The surface this nanobody covers combines a hydrophobic patch, formed by a helix and the strands beside it, with a neighbouring helix rich in positive charge. It belongs to a response regulatory domain-containing protein from Alphaproteobacteria.

Here is the target: MQIGVERSKAVDQRRVFVVDDDEITRAALQFMLHDKIETHELATPEEAFAGGVDGLKPHVALLGASFLKLKGPTLIGEFAAHFPDVRILIVCDKHDWPTAVEGIKAGAQGALLKPLTLEAVRKKVDTILRRCGAPPIVQRSVRK

And here is the starting nanobody: EVQLVESGGGLVQAGGSLRLSCVASGITIKDDLMAWYRQPPGNERDWVATILEDLTGYADSVKGRFTVSRDNAKNTLYLQMNSLEPEDTATYYCWDAMDRIWGQGTLVTVSS

Structure prediction before any mutation:
């Protein structure tokens, strides 16, 4: 079978996973991003891990701070193990900033600070994707 | 080429102050998560401070004594270190989390 069926992957086909236990926050982020970039909502990290091996891998993960509270900052390492090239932004409010700092120390690339706005979310995601340049896509058949 | 270049280290008496600078080139750090780390002689690299927009975080050992800040016009990250103690002796590194880039480090030695 031919990869991409004669369609080369465009940079705009990069992928975002929104992993947050708050349904309202997930829906807001999906709404803000869906028309600009392929965006998948996941209620738990386990859902993300289960789907990633089957060829669905994120370039950016937007990770709710609540999961860091529950599972600890080692969760950042688990994401990196499942998705070696992923960039992680922690979704938090100012109340959760100390928790977000622990995730940053563990390897996350930044944070999305609540209250979320369309402009801020799009800018941060766009910036982290542009700095990836032409990053290796975590799919063994196309590129690194 | 993307680079982070630290400066401002040196020998200082306990109780003294230093200001470290980290000048970025090849990228704009304005919206980046930036951090300072330090590596004491013979030890692992330890987190010191983080800045994102107006939010800052500090290691307990430096809280109240160190202040991280940024001058976006100069594309420069700063670490103001006051009330220095011999335990603050280390090579200090600037780090950009978005690009996963370290600077070369600047040595701070605090004499008793």
């Amino acid at each position: 079978m031919q990869i991409g069926v004669e369609r080369s992957k465009a940079v705009d086909q990069r992928r975002v996973f929104v992993v947050d236990d708050d349904e309202i926050t997930r829906a807001a982020l999906q709404f803000m991003l869906h028309d600009k970039i392929e965006t998948h909502e996941l209620a738990t990290p386990e859902e993300a891990f289960a789907g990633g091996v089957d060829g669905l891998k994120p370039h950016v993960a937007l990770l709710g701070a609540s999961f860091l509270k529950l599972k600890g900052p080692t969760l950042i390492g688990e994401f990196a193990a499942h998705f070696p090239d992923v960039r992680i932004l922690i979704v938090c409010d100012k109340h959760d900033w100390p928790t977000a700092v622990e995730g940053i120390k563990a390897g996350a690339q930044g944070a999305l600070l609540k209250p979320l706005t369309l402009e801020a979310v799009r800018k941060k995601v766009d910036t982290i994707l542009r700095r990836c340049g032409a990053p290796p896509i975590v799919q063994r058949s196309v590129r690194k | 080429e993307v680079q982070l270049v630290e400066s401002g280290g040196g020998l200082v008496q306990a109780g003294g102050s230093l200001r470290l600078s980290c000048v970025a080139s090849g990228i704009t750090i304005k919206d980046d998560l930036m951090a300072w780390y330090r590596q004491p002689p013979g030890n692992e690299r330890d987190w010191v401070a983080t800045i994102l927009e107006d939010l800052t975080g500090y290691a307990d050992s430096v809280k109240g004594r160190f202040t991280v800040s940024r001058d976006n016009a100069k594309n420069t990250l700063y670490l103001q270190m006051n009330s220095l103690e011999p335990e603050d002796t280390a090579t200090y590194y600037c780090w950009d989390a978005m690009d996963r880039i370290w600077g070369q480090g600047t040595l701070v030695t605090v004499s008793s």

We number each chain sequentially, without an antibody numbering scheme. The target's patch includes Trp97, Val101, Ile104 and Leu113, and its charged helix carries Lys123, Lys124 and Arg131. All the structures and binding effects are computed, and would need confirming by experiment.

We begin with K30R, T56P and D99N together, and the thing to know is that they are predicted to weaken the interaction greatly. Originally, binder Lys30 sits near the like-charged target Lys123, Thr56 makes a backbone hydrogen bond to target Trp97, and Asp99 forms a salt bridge with target Arg131. The mutant has no reliable pose. Losing the acid or stiffening CDR2 with proline could matter, but we cannot separate the changes.

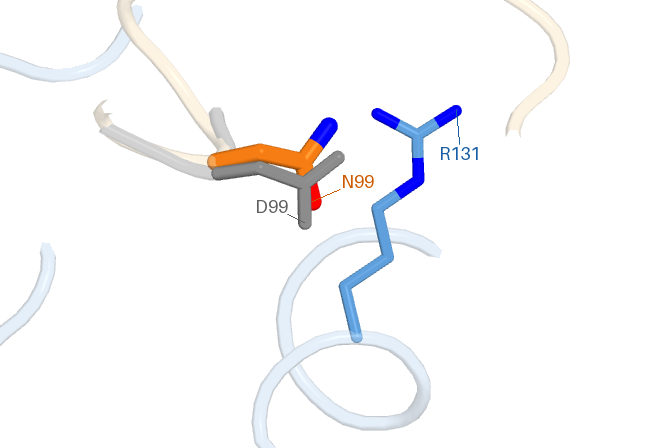
D99N laid onto the earlier design's pose near target Arg131, with the old side chain gray, the new one orange and the target blue. Dashes in these pictures mark polar contacts in a single prediction; the text follows the consensus of the predictions, so the two can differ.

T28I, in CDR1, leaves us with about as good a predicted binder as the starting design. Both threonine and isoleucine hydrogen-bond to target Arg131 through the backbone, which probably explains why the side chain matters little. We keep threonine.

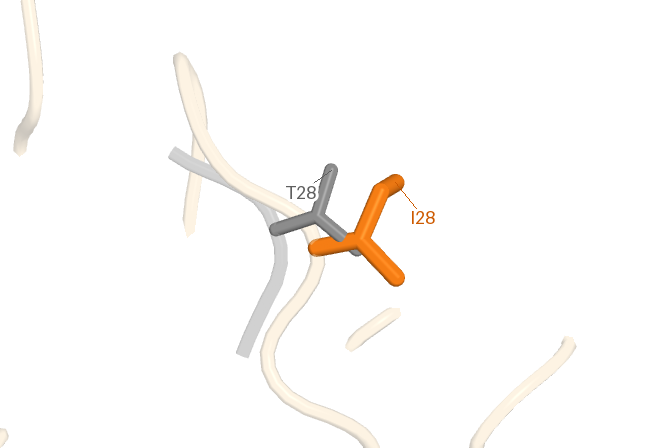
T28I, with no target residue close enough to be drawn.

The predicted effect of L33R on binding is severely detrimental. This CDR1 leucine rests against target Ile104 and Gly110, and with arginine the complex cannot be modelled with confidence. A long, charged side chain presumably suits that hydrophobic spot poorly.

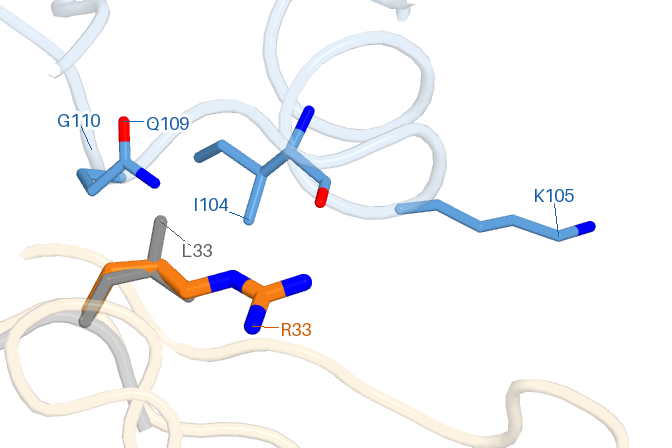
L33R with target Ile104, Lys105, Gln109 and Gly110.

The D32S mutant loses a great deal of predicted affinity. Binder Asp32, also in CDR1, forms a salt bridge with target Arg131, and with serine no convincing pose emerges. Since this change comes alone, it suggests that the negative charge helps anchor the loop.

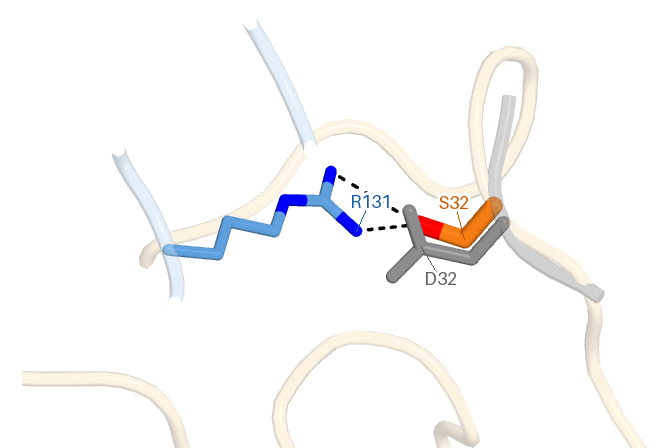
D32S with target Arg131.

Moving to CDR3, M98Y is predicted to weaken the interaction sharply. The binder's methionine lies against target Gln109, Thr127, Ile128 and Arg131, while its backbone hydrogen-bonds to Arg87. Tyrosine gives no dependable pose, perhaps because its rigid ring cannot fit where an aliphatic chain does.

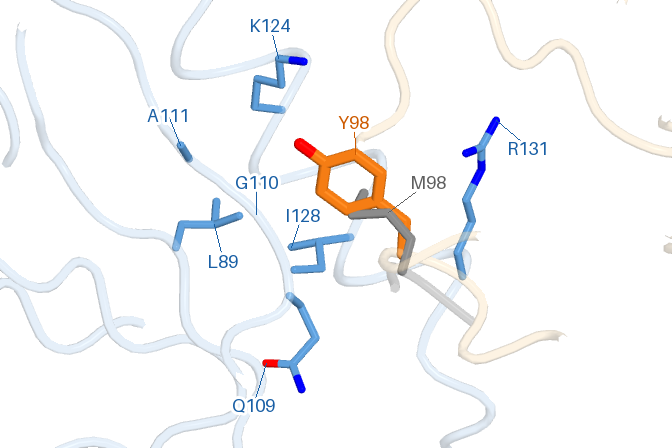
M98Y among target residues including Gln109, Lys124, Ile128 and Arg131.

Combining D32L, L52R and L55M leaves a much weaker binder in the prediction, with no trustworthy pose. The acid facing target Arg131 goes, and both CDR2 leucines are replaced: Leu52 touches target Trp97, Ala111 and Leu113, and Leu55 touches Lys94, Trp97 and Leu113. Losing binder Asp32 might be enough to explain this.

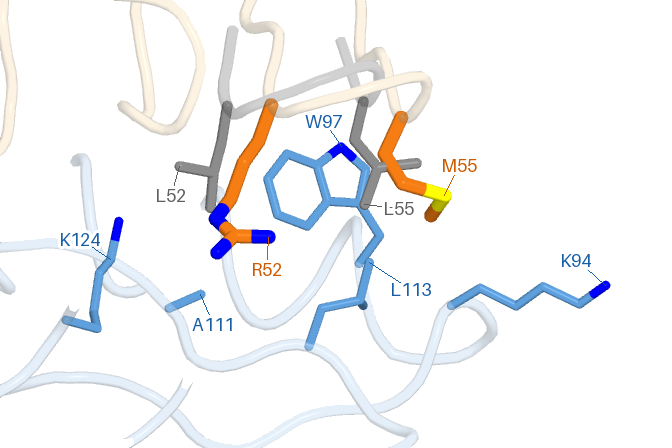
L52R and L55M with target Lys94, Trp97, Ala111, Leu113 and Lys124.

The computed effect of D32S, L52P and L55V together is strongly unfavorable. The same salt bridge and hydrophobic contacts are at stake, and the pose is again uncertain. D32S does comparable damage alone, so we learn little about proline or valine here.

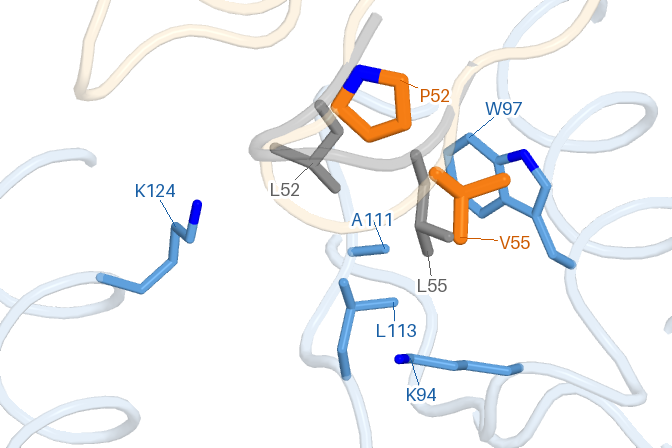
L55V and L52P laid onto the earlier design's pose, with target Lys94, Trp97, Ala111, Leu113 and Lys124.

The W95I mutant is expected to lose much of its affinity. Binder Trp95 only grazes target Ile104, yet isoleucine leaves no credible pose. That contact hardly explains the loss; the ring may instead support the shape of CDR3.

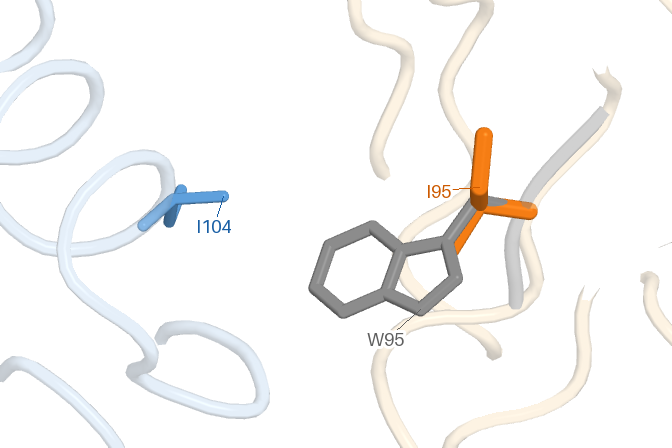
W95I laid onto the earlier design's pose near target Ile104.

What we find for L55I is that it weakens the predicted interaction. Isoleucine retains the contacts with target Trp97 and Leu113 but loses Lys94. Branching closer to the backbone may shorten its reach in this setting. The starting sequence is still the best design so far.

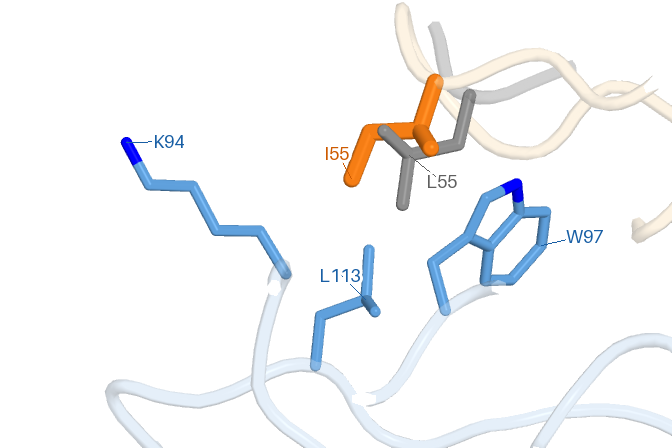
L55I with target Lys94, Trp97 and Leu113.

G57A leaves the nanobody a far stronger predicted binder. Glycine in this CDR2 position just brushes target Trp97, whereas alanine packs against target Val101. The added methyl group plausibly fills a small hydrophobic gap, and may also steady the backbone. This becomes the best design so far.

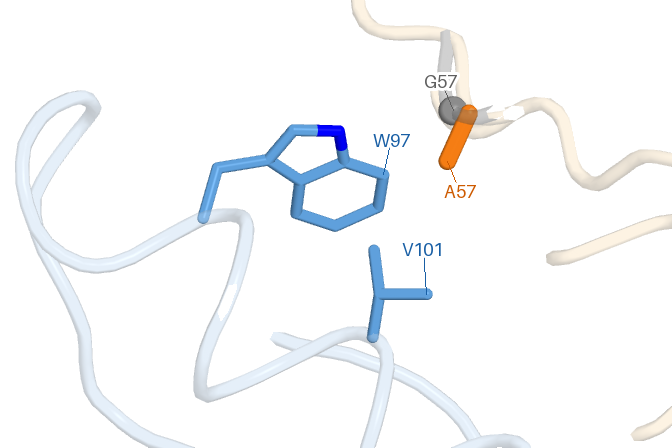
G57A with target Trp97 and Val101.

On that background, the modelled effect of M98I on binding is about neutral. Isoleucine stays against target Ile128 and Arg131 but gives up the contact with Lys124 and the backbone bond to Arg87. Meanwhile, target Arg131 gains a salt bridge with binder Asp96 and loses its bond to binder Thr28. These shifts may cancel, and we do not carry this mutant forward.

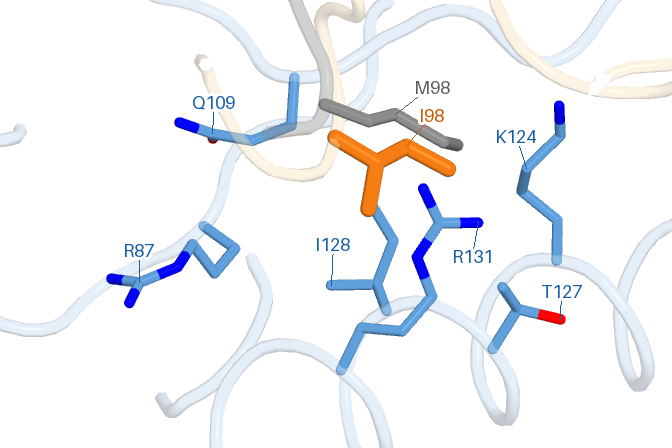
M98I with target Arg87, Gln109, Lys124, Thr127, Ile128 and Arg131.

The mutant combining I29L, L52D and M98I gains predicted affinity. Binder position 29 has no steady target contact before or after. Asp52 trades leucine's packing on target Trp97 and Ala111 for a salt bridge to Lys124 and a hydrogen bond to the Ala111 backbone. Ile98 touches target Ile128 and Arg131, this time keeping the Arg87 bond. Elsewhere, binder Asp96 pairs with target Arg131, while binder Thr28 and Asp31 lose backbone bonds. We cannot credit any one change, and all three enter the best design so far.

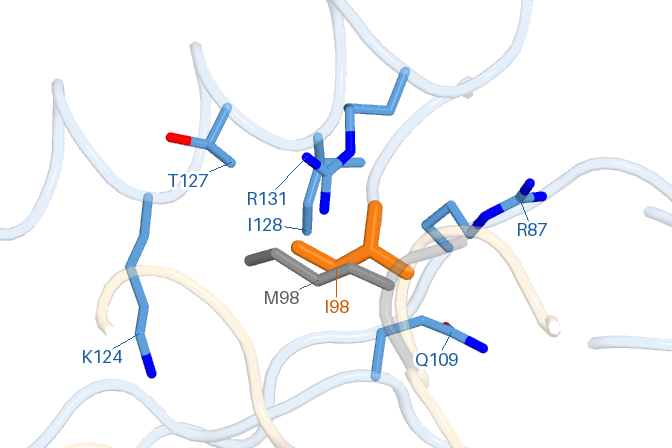
M98I within the combined mutant, with target Arg87, Gln109, Lys124, Thr127, Ile128 and Arg131.

The thing to know about L33V is that it is predicted to strengthen the interaction. Valine keeps target Ile104 and lets go of Gln109 and Gly110. Around it, binder Thr50, Asp52 and Trp95 now pack against target Val101, Trp97 and Ile104 respectively, although hydrogen bonds to the target's Ala111 and Val86 disappear. A smaller hydrophobic residue seems to let its neighbours settle onto the patch. Valine joins the best design so far.

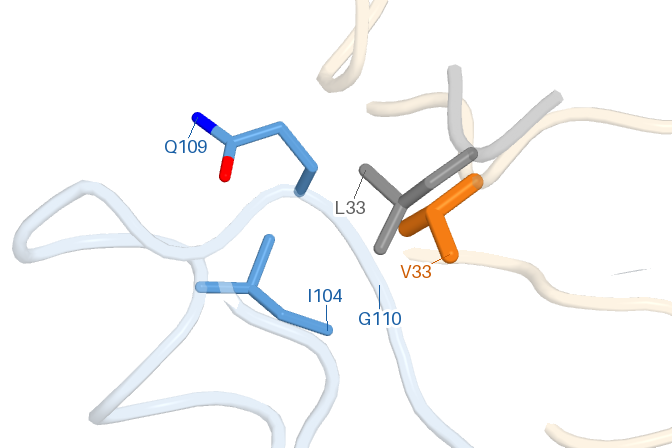
L33V with target Ile104, Gln109 and Gly110.

T50Y, in CDR2, leaves a roughly equal binder by our estimate. Threonine touches target Val101, and tyrosine reaches Ile104 and Lys105 as well. But binder Trp47 and Ala57 lose their own contacts with that valine, so the ring may simply displace its neighbours. Threonine stays.

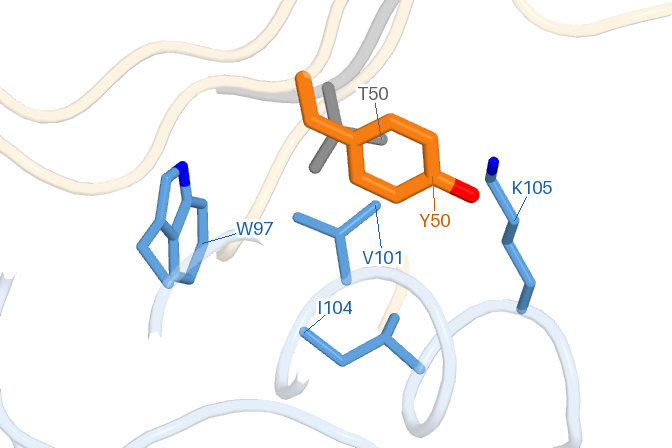
T50Y with target Trp97, Val101, Ile104 and Lys105.

The expected effect of D52S on binding is essentially neutral. Serine still touches target Trp97 but cannot form the salt bridge to Lys124, so that charge pair appears dispensable. We stay with aspartate.

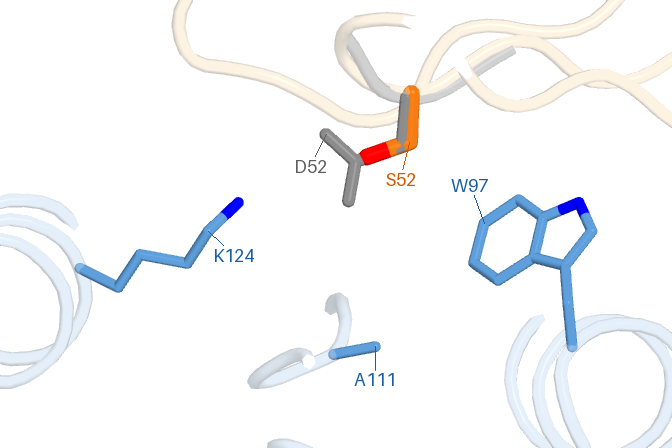
D52S with target Trp97, Ala111 and Lys124.

The L55I mutant of the best design so far roughly keeps its predicted affinity. Here isoleucine retains target Lys94 along with Trp97 and Leu113, though binder Ala57 slips off target Val101. Keeping the lysine contact may be why the change costs less than before. Leucine remains.

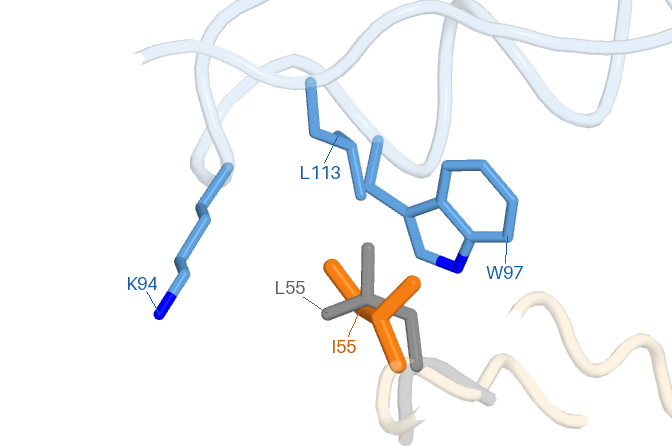
L55I on the updated background, with target Lys94, Trp97 and Leu113.

D52F is predicted to leave the strength of the interaction much as it is. Phenylalanine forfeits the salt bridge to target Lys124, keeps Trp97 and adds Ala111 and Leu113, while binder Asp31 regains a backbone bond to that lysine. The position apparently accepts quite different chemistries, and we retain aspartate.

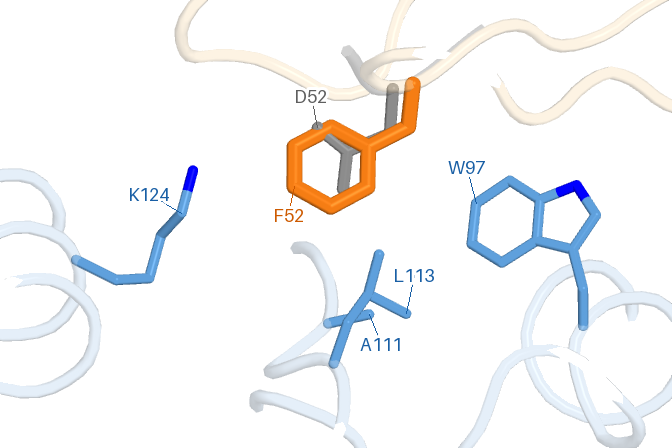
D52F with target Trp97, Ala111, Leu113 and Lys124.

V33F leaves a weaker predicted binder. The ring reaches beyond target Ile104 to Trp97 and Val101, but binder Ala57 loses its hold on Val101. Crowding is a likely reason, consistent with valine outperforming leucine here, so we keep valine.

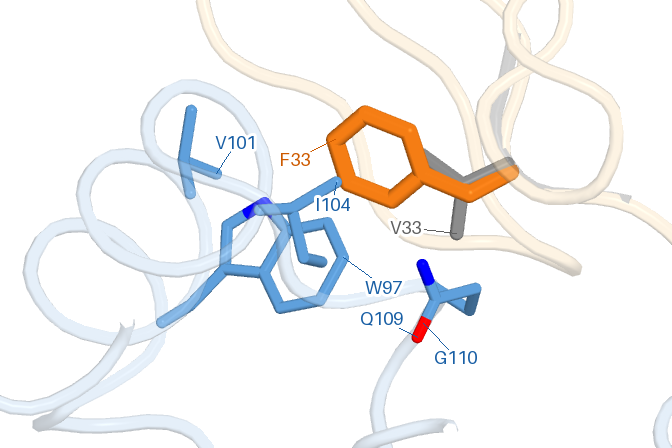
V33F with target Trp97, Val101, Ile104, Gln109 and Gly110.

The best design overall carries I29L, L33V, L52D, G57A and M98I. It is predicted to bind far better than the start, with a confidently modelled interface.

Here is its sequence: EVQLVESGGGLVQAGGSLRLSCVASGITLKDDVMAWYRQPPGNERDWVATIDEDLTAYADSVKGRFTVSRDNAKNTLYLQMNSLEPEDTATYYCWDAIDRIWGQGTLVTVSS

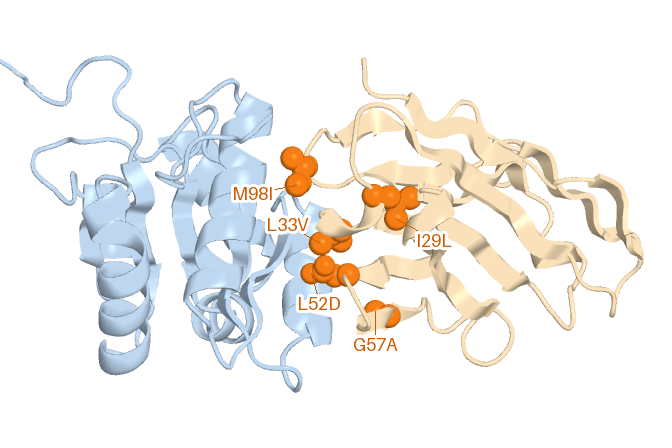
The whole final complex, with the target pale blue, the binder pale orange and the side chains that differ from the start as orange spheres.

So what does this target want? On its hydrophobic patch, the predictions favor compact binder side chains: valine at 33 against Ile104 and alanine at 57 against Val101. Binder Trp47 and Leu55 complete that cover, and Trp95 is worth preserving despite its modest contact.

On the target's charged helix, they favor keeping binder Asp32 opposite Arg131. Binder Asp99 and Asp31 also pair with target Arg131 and Lys123, though neither is tested alone. Binder position 98 suits an aliphatic residue, methionine or isoleucine, against target Ile128, while positions 28, 50 and 52 tolerate the single changes tried.

The predictions argue against removing the acid at binder position 32, putting charge or bulk at 33, placing tyrosine at 98, or swapping Trp95 for isoleucine. Above all, they favor side chains that fit alongside their neighbours over larger ones that merely touch more of the target.